User: The target is a bacterial cupin domain-containing protein.
Target sequence: MQYLNQAKSMIRKRPVPGLEGTMIHGESMTVASWTFVAGTALPEHSHPHEQIALVVEGELELTIGGDLHVLRSGDAAVIPGGTPHSARAVTICRVMDTFHPVREDFR
Starting minibinder: SAENERLLFANDTPPEERRAVVRRLGPREARRALRIARDMVRNFEGMGDKLPPVWHELRRDLAARVEELPAAS

Predicted complex (target, then binder):
């Protein structure tokens, strides 16, 4: 059994200015905890991993396969593997992404 | 300007408009935009994510623009 906390042992990523995240890896899943500065845009990208994006706080525009969705606190979206997606933070946002299988490249 | 930077990196900026923005960048703007584009491509590649060709093209176009301009203060 492993316990992790944000402060010490988690891997950090900053894909674009205004977006920072910490990564937690299990054997079959990766969780990313993201913070978006308001106005931050995440370019369209894809990966083979299935992703669930859960907005913890704020308002996030999430485009999945060309379809725009506006997500607020408590809203979630499933992004099938290989599906292009992009995002824009309308406000400061906290977003939790869950991936399966584990994202080895995040290590 | 902030508007130029927004247009360069917005997912839905038409290609012709994005190219026009690149052509009008001054030295400081072009170098900043190039740094952002390079970091973005490097970070996404390091994460194993696939970026559409437009972002690689933008990086190349910004590099070319910087080469055309005098050194910024």
């Amino acid at each position: 059994m492993q316990y992790l906390n944000q402060a010490k042992s988690m891997i950090r990523k900053r894909p674009v200015p205004g977006l920072e995240g910490t990564m937690i890896h299990g054997e079959s899943m990766t969780v990313a905890s993201w913070t978006f500065v308001a106005g931050t845009a995440l370019p369209e990208h894809s990966h083979p991993h299935e992703q669930i994006a859960l907005v913890v706080e704020g308002e996030l525009e999430l485009t999945i396969g060309g379809d725009l969705h506006v997500l607020r606190s408590g809203d979630a979206a499933v992004i099938p593997g290989g599906t292009p997606h992009s995002a824009r933070a309308v406000t400061i946002c906290r977003v939790m992404d869950t991936f399966h299988p584990v994202r080895e490249d995040f290590r | 300007s902030a508007e130029n930077e927004r247009l360069l990196f917005a997912n839905d900026t038409p290609p012709e408009e994005r190219r026009a923005v690149v052509r009008r960048l001054g030295p400081r703007e072009a170098r900043r935009a190039l740094r952002i584009a390079r970091d973005m491509v490097r970070n996404f590649e390091g994460m194993g994510d696939k970026l559409p060709p437009v972002w690689h093209e933008l990086r190349r176009d910004l590099a070319a623009r910087v080469e055309e301009l005098p050194a910024a203060s």

Model: Every structure and outcome here comes from computational prediction, not from measurement.

User: Might the N43L+D49S+K50Y mutant be expected to bind the target more poorly than the starting design?

Model: No; predicted binding is similar. The changes put a hydrophobic leucine in binder helix 3 and remove two charges from the following loop. Neither version is placed reliably on the target, and the start remains the working design.

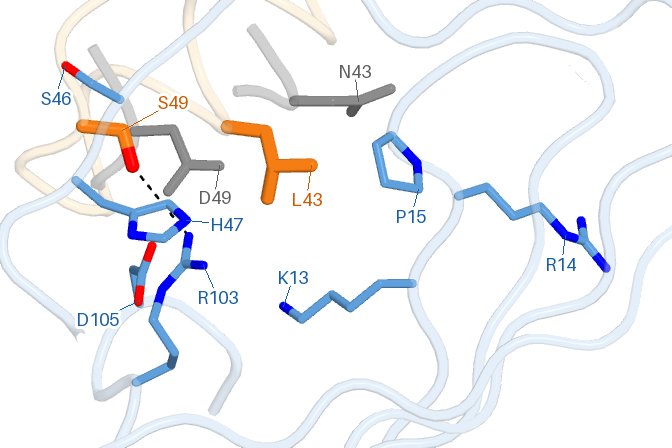
D49S and N43L near target P15, H47 and R103, with old side chains gray, new ones orange and target residues blue. Each close-up shows one of several predicted models, with close polar atoms joined by dashes; the text goes by what most predictions agree on, which may be fewer bonds.

User: Does G46H+M47W+K50T make the binder less effective?

Model: No, it is predicted to be about equally effective, so the working design stays. Contacts do emerge: in binder helix 3, W47 rests against target K13, P15, D105 and F106, while H46 grazes target D105. Binder loop residue T50 forms a backbone hydrogen bond with target S46.

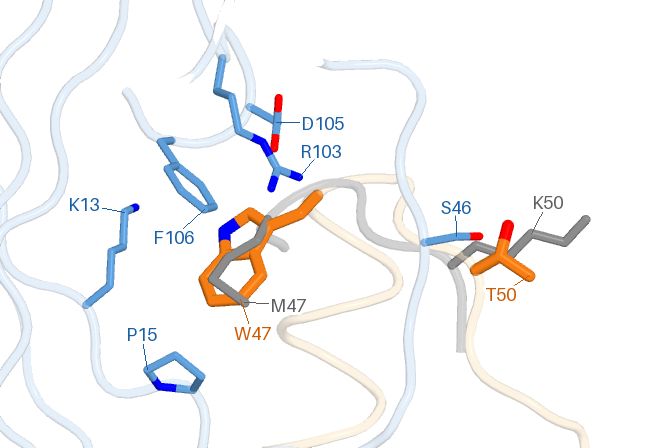
M47W and K50T with target P15, S46 and F106.

User: Is F44Y+G46H worse at binding than the working design?

Model: Yes, it is predicted to be worse. Binder helix 3 gains a hydroxyl and a histidine ring, but with no dependable placement, contacts cannot explain the decline.

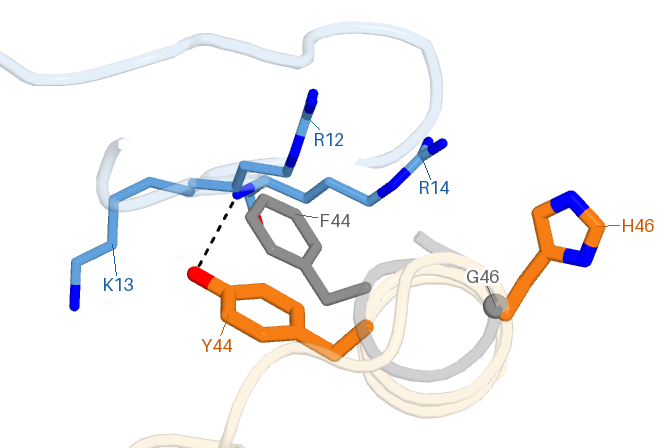
F44Y and G46H near target R12, K13 and R14, the old binder overlaid on the new pose.

User: How does F44M+D49S+L51P compare in affinity?

Model: It falls short in the prediction. A flexible side chain replaces a ring in binder helix 3, while the loop loses a charge and gains a rigid proline. Docking remains uncertain.

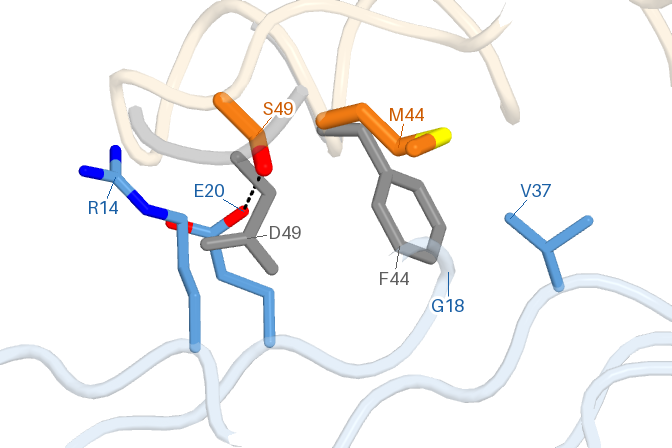
F44M and D49S near target R14 and E20, the old binder overlaid on the new pose.

User: Is M40Q+V54H expected to enhance or reduce affinity?

Model: It is expected to reduce it. Hydrophobic residues in binder helices 3 and 4 become more polar, which could cost packing, though no trustworthy pose confirms that.

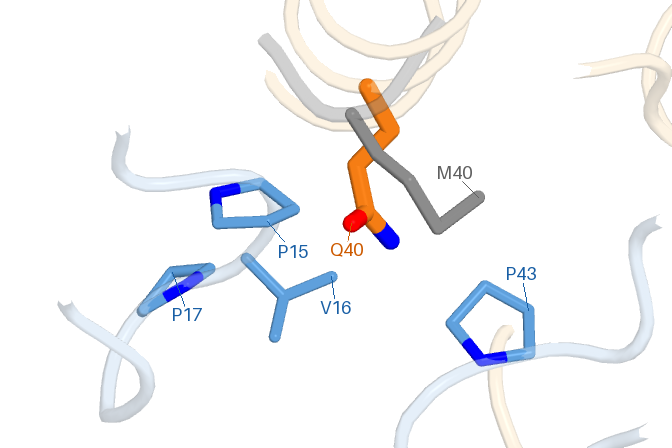
M40Q with target V16, P17 and P43.

User: Might N11T+L51K+P52G bind more poorly?

Model: Yes, poorer binding is expected. These binder loop changes shorten a polar side chain, add a charge and loosen the backbone, without settling the binder on the target.

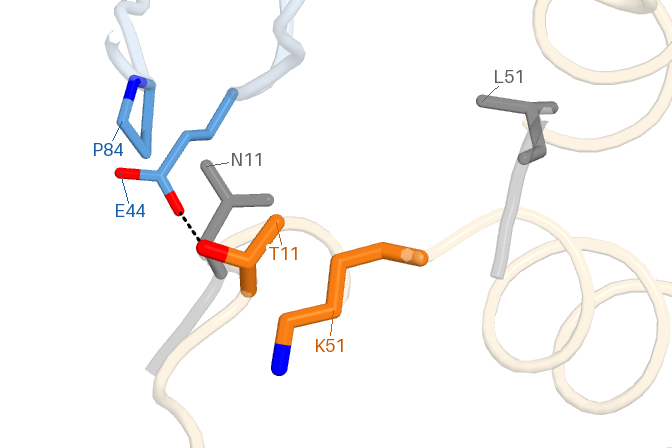
N11T and L51K near target E44 and P84, the old binder overlaid on the new pose.

User: Does F44L+G48Q+K50F make the binder less effective?

Model: Yes, according to the prediction. Binder helix 3 loses an aromatic ring and the loop gains bulk. The placement is still too uncertain to reveal a cause.

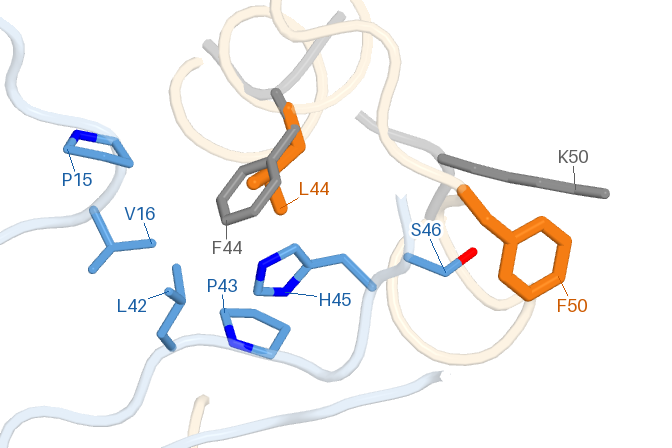
F44L and K50F with target P15, H45 and S46.

User: Is D39F+F44Y worse than the working design?

Model: Yes, it is computed to be worse. A new ring and a hydroxyl on binder helix 3 produce no reliable interface, so the start is still the working design.

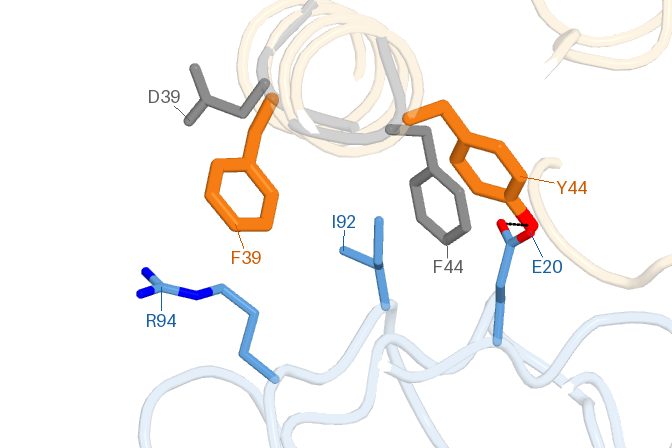
F44Y and D39F near target E20, I92 and R94, the old binder overlaid on the new pose.

User: How does D39N+P52A+E68A compare in affinity?

Model: It far outperforms the start in the prediction and becomes the working design. The binder now docks convincingly, with loop residue A52 lying against target E44 and hydrogen bonding to it backbone to backbone. Alanine has the backbone NH that proline lacks, which may allow this pairing. Binder N39 and A68, in helices 3 and 4, lose negative charges but make no lasting target contact. No single change can be credited.

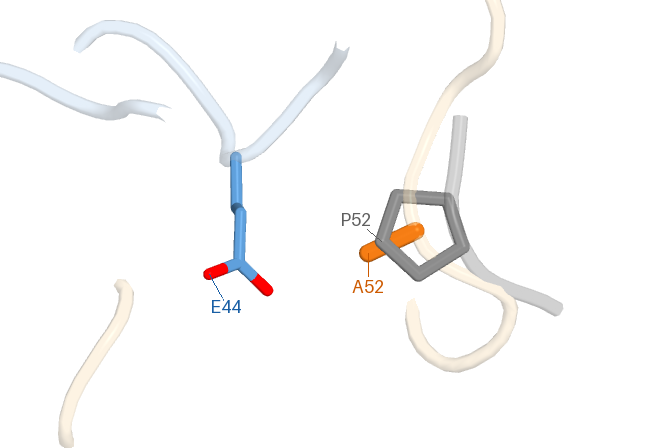
P52A with target E44.

User: Is A2E+I36R+A37S expected to enhance or reduce affinity?

Model: It is expected to reduce it sharply, and the docking becomes unreliable. In binder helix 3, I36 touches target P17 before the change, whereas A37, like A2 in helix 1, has no steady contact. The contacts do not single out a cause.

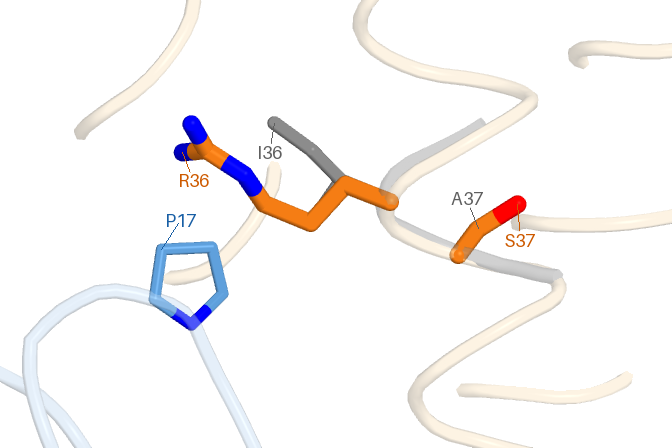
I36R and A37S near target P17, overlaid on the earlier pose.

User: Might A2E+R28A+D49S bind more poorly?

Model: Yes, much poorer binding is expected, with no clear pose. Binder loop residue D49 normally lies against target H45 and H47 and forms a salt bridge with target R103, which serine cannot do. Binder A2 and R28 have no steady target contacts to lose.

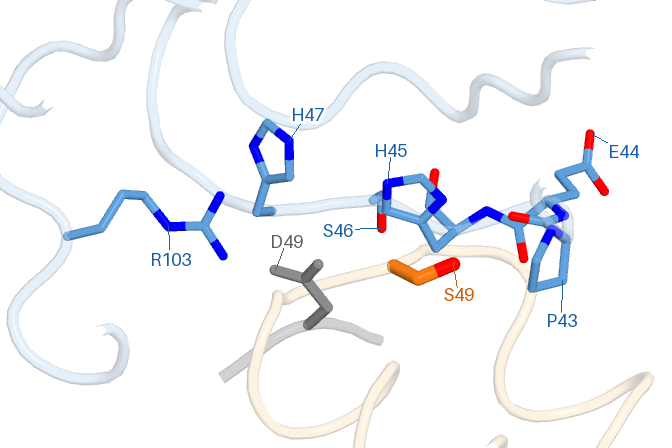
D49S with target H45, H47 and R103, overlaid on the earlier pose.

User: Does A2E+D49S make the binder less effective?

Model: Yes, far less in the prediction, so the collapse does not require R28A. Losing the salt bridge to target R103 is a plausible reason, but binder A2E also appears in both mutants and could contribute.

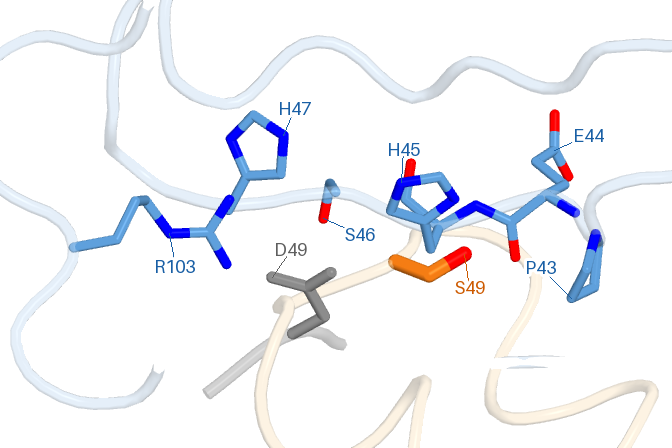
D49S near target H45 and R103, overlaid on the earlier pose.

User: Is M47Y+G48R+W55Y worse than the working design?

Model: Yes, it is predicted to be worse, though still docked. Binder Y47 keeps methionine's contacts with target P15 and F106 but loses the backbone hydrogen bond to target R103. Binder R48 presses against target D105, where glycine only brushes D105 and R103. Binder Y55 still meets target P43, with a smaller ring. The lost bond or reduced bulk may matter.

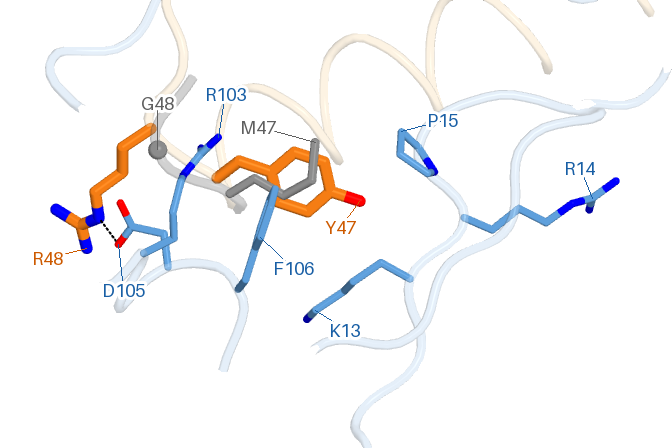
M47Y and G48R with target P15, R103, D105 and F106.

User: How does N11L+I36H+D49N compare in affinity?

Model: It falls far short in the prediction, with no settled placement. Binder loop residue N11 hydrogen bonds to the backbone of target L42 and E44, which a leucine side chain cannot do. Binder D49N removes the charge facing target R103, and I36H alters the contact with target P17. The polar losses are likely suspects.

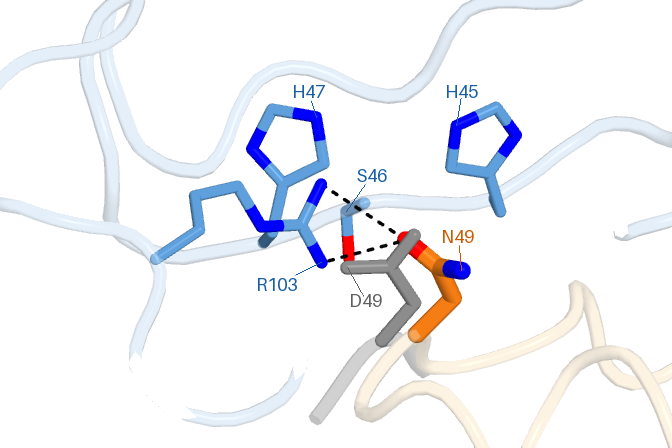
D49N with target H45, H47 and R103.

User: Is E16R+I36R expected to enhance or reduce affinity?

Model: It is expected to enhance it, and this becomes the working design. Binder R36 gives up isoleucine's contact with target P17, and neither it nor R16, in helix 2, touches the target steadily. Contacts therefore do not explain the gain, though added positive charge might. This also suggests that I36R alone does not account for the loss with A2E+I36R+A37S.

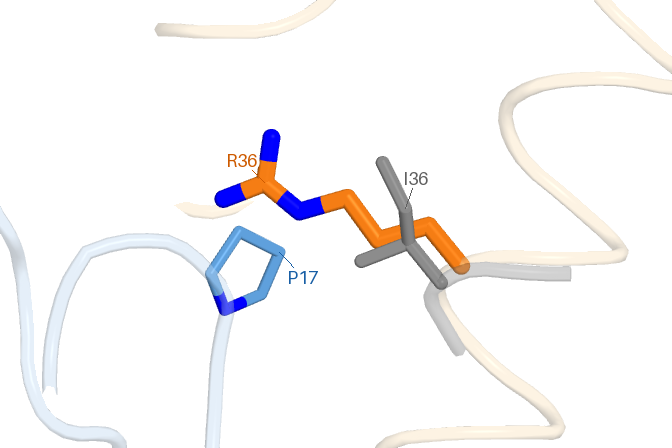
I36R with target P17.

User: Might N43M+F44Q+L51F bind more poorly?

Model: Yes, far poorer binding is expected, and the pose is lost. Binder N43 hydrogen bonds to the backbone of target R14 and P15, F44 nestles among target P15, L42, P43 and H45, and L51 touches target P43. Methionine cannot supply those bonds, glutamine probably suits the largely hydrophobic patch poorly, and phenylalanine may crowd the loop.

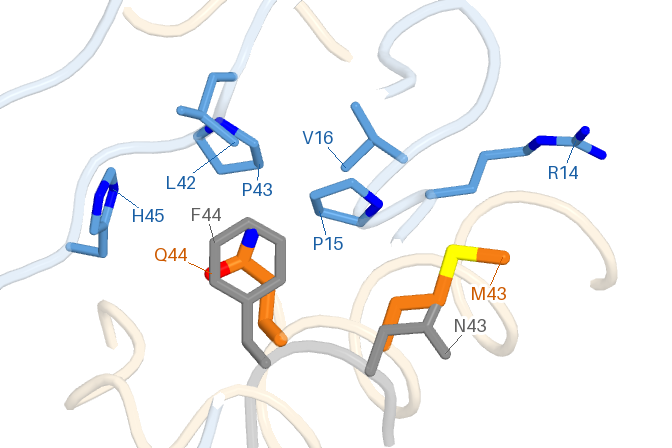
F44Q and N43M with target R14, P15, L42 and P43.

User: Does D49V+V54P+W55Q make the binder less effective?

Model: Yes, it is predicted to be much less effective, without dependable docking. Valine cannot form the salt bridge to target R103, and glutamine removes the binder ring covering target P43. Binder V54 has no steady contact, but proline could distort helix 4.

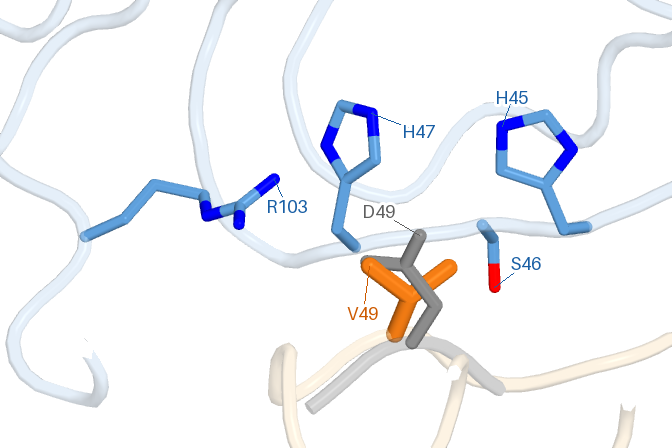
D49V with target H45 and R103.

User: Is M40Y+F44Y+A52P worse than the working design?

Model: Yes, it is computed to be far worse, with uncertain placement. Binder M40 fits against target V16 and P43, and F44 shares that patch, so two tyrosines may be too bulky or polar. Restoring the binder's P52 may also break the backbone pairing with target E44.

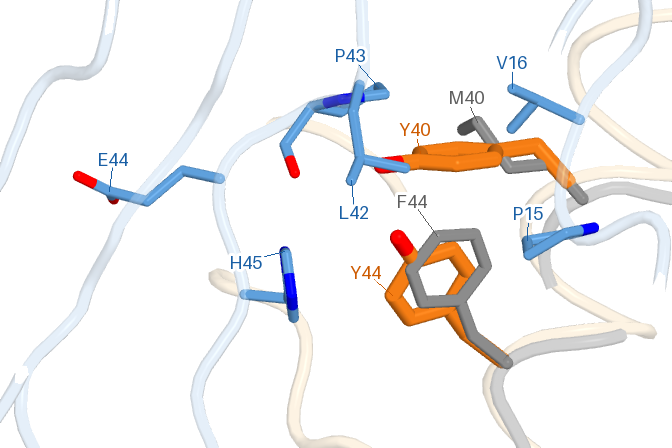
F44Y and M40Y with target P15, V16, L42 and P43.

User: How does F44V+M47R+D49S compare in affinity?

Model: It falls far short in the prediction and no longer docks clearly. Valine shrinks the binder's contact surface at position 44, arginine brings charge to hydrophobic target P15 and F106, and serine forfeits the salt bridge. Any of these could contribute.

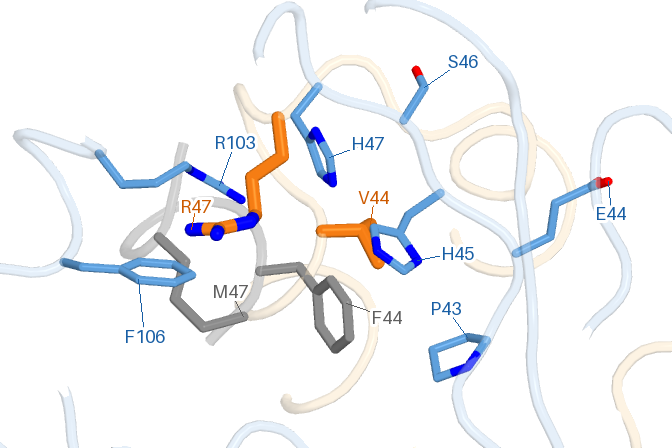
M47R and F44V near target P43, R103 and F106, overlaid on the earlier pose.

User: Which design is best overall, and what does this target want?

Model: The best carries E16R+I36R+D39N+P52A+E68A and is predicted to bind far better than the start, through a confidently modelled interface.
Final sequence: SAENERLLFANDTPPRERRAVVRRLGPREARRALRRARNMVRNFEGMGDKLAPVWHELRRDLAARVEALPAAS

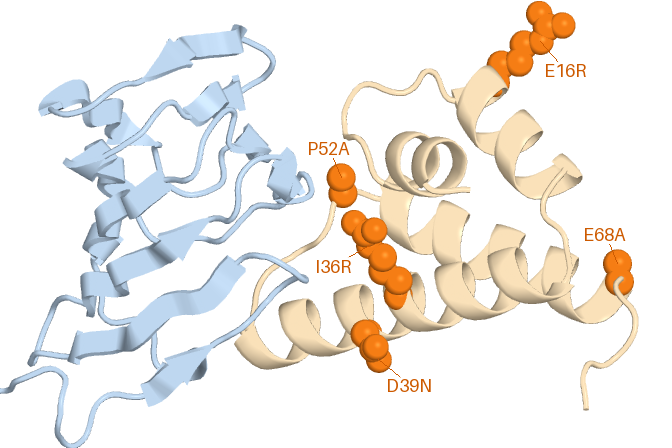
The final complex, with the target pale blue, the binder pale orange and changed side chains as orange spheres.

The predictions favor hydrophobic binder side chains around target P15 and P43: M40 against V16 and P43, F44 among P15, L42, P43 and H45, M47 against P15 and F106, and L51 and W55 on P43.

They also favor polar anchors. Binder N11 bonds to the backbone of target L42 and E44, binder N43 to that of target R14 and P15, and the acidic binder D49 pairs with target R103. Binder K50 and A52 pair through their backbones with target S46 and E44.

The modelled results argue against proline at binder position 52, losing the charge at 49 or the amides at 11 and 43, and making the hydrophobic contacts smaller or more polar. Because every mutant combines changes, these position-by-position preferences remain inferences.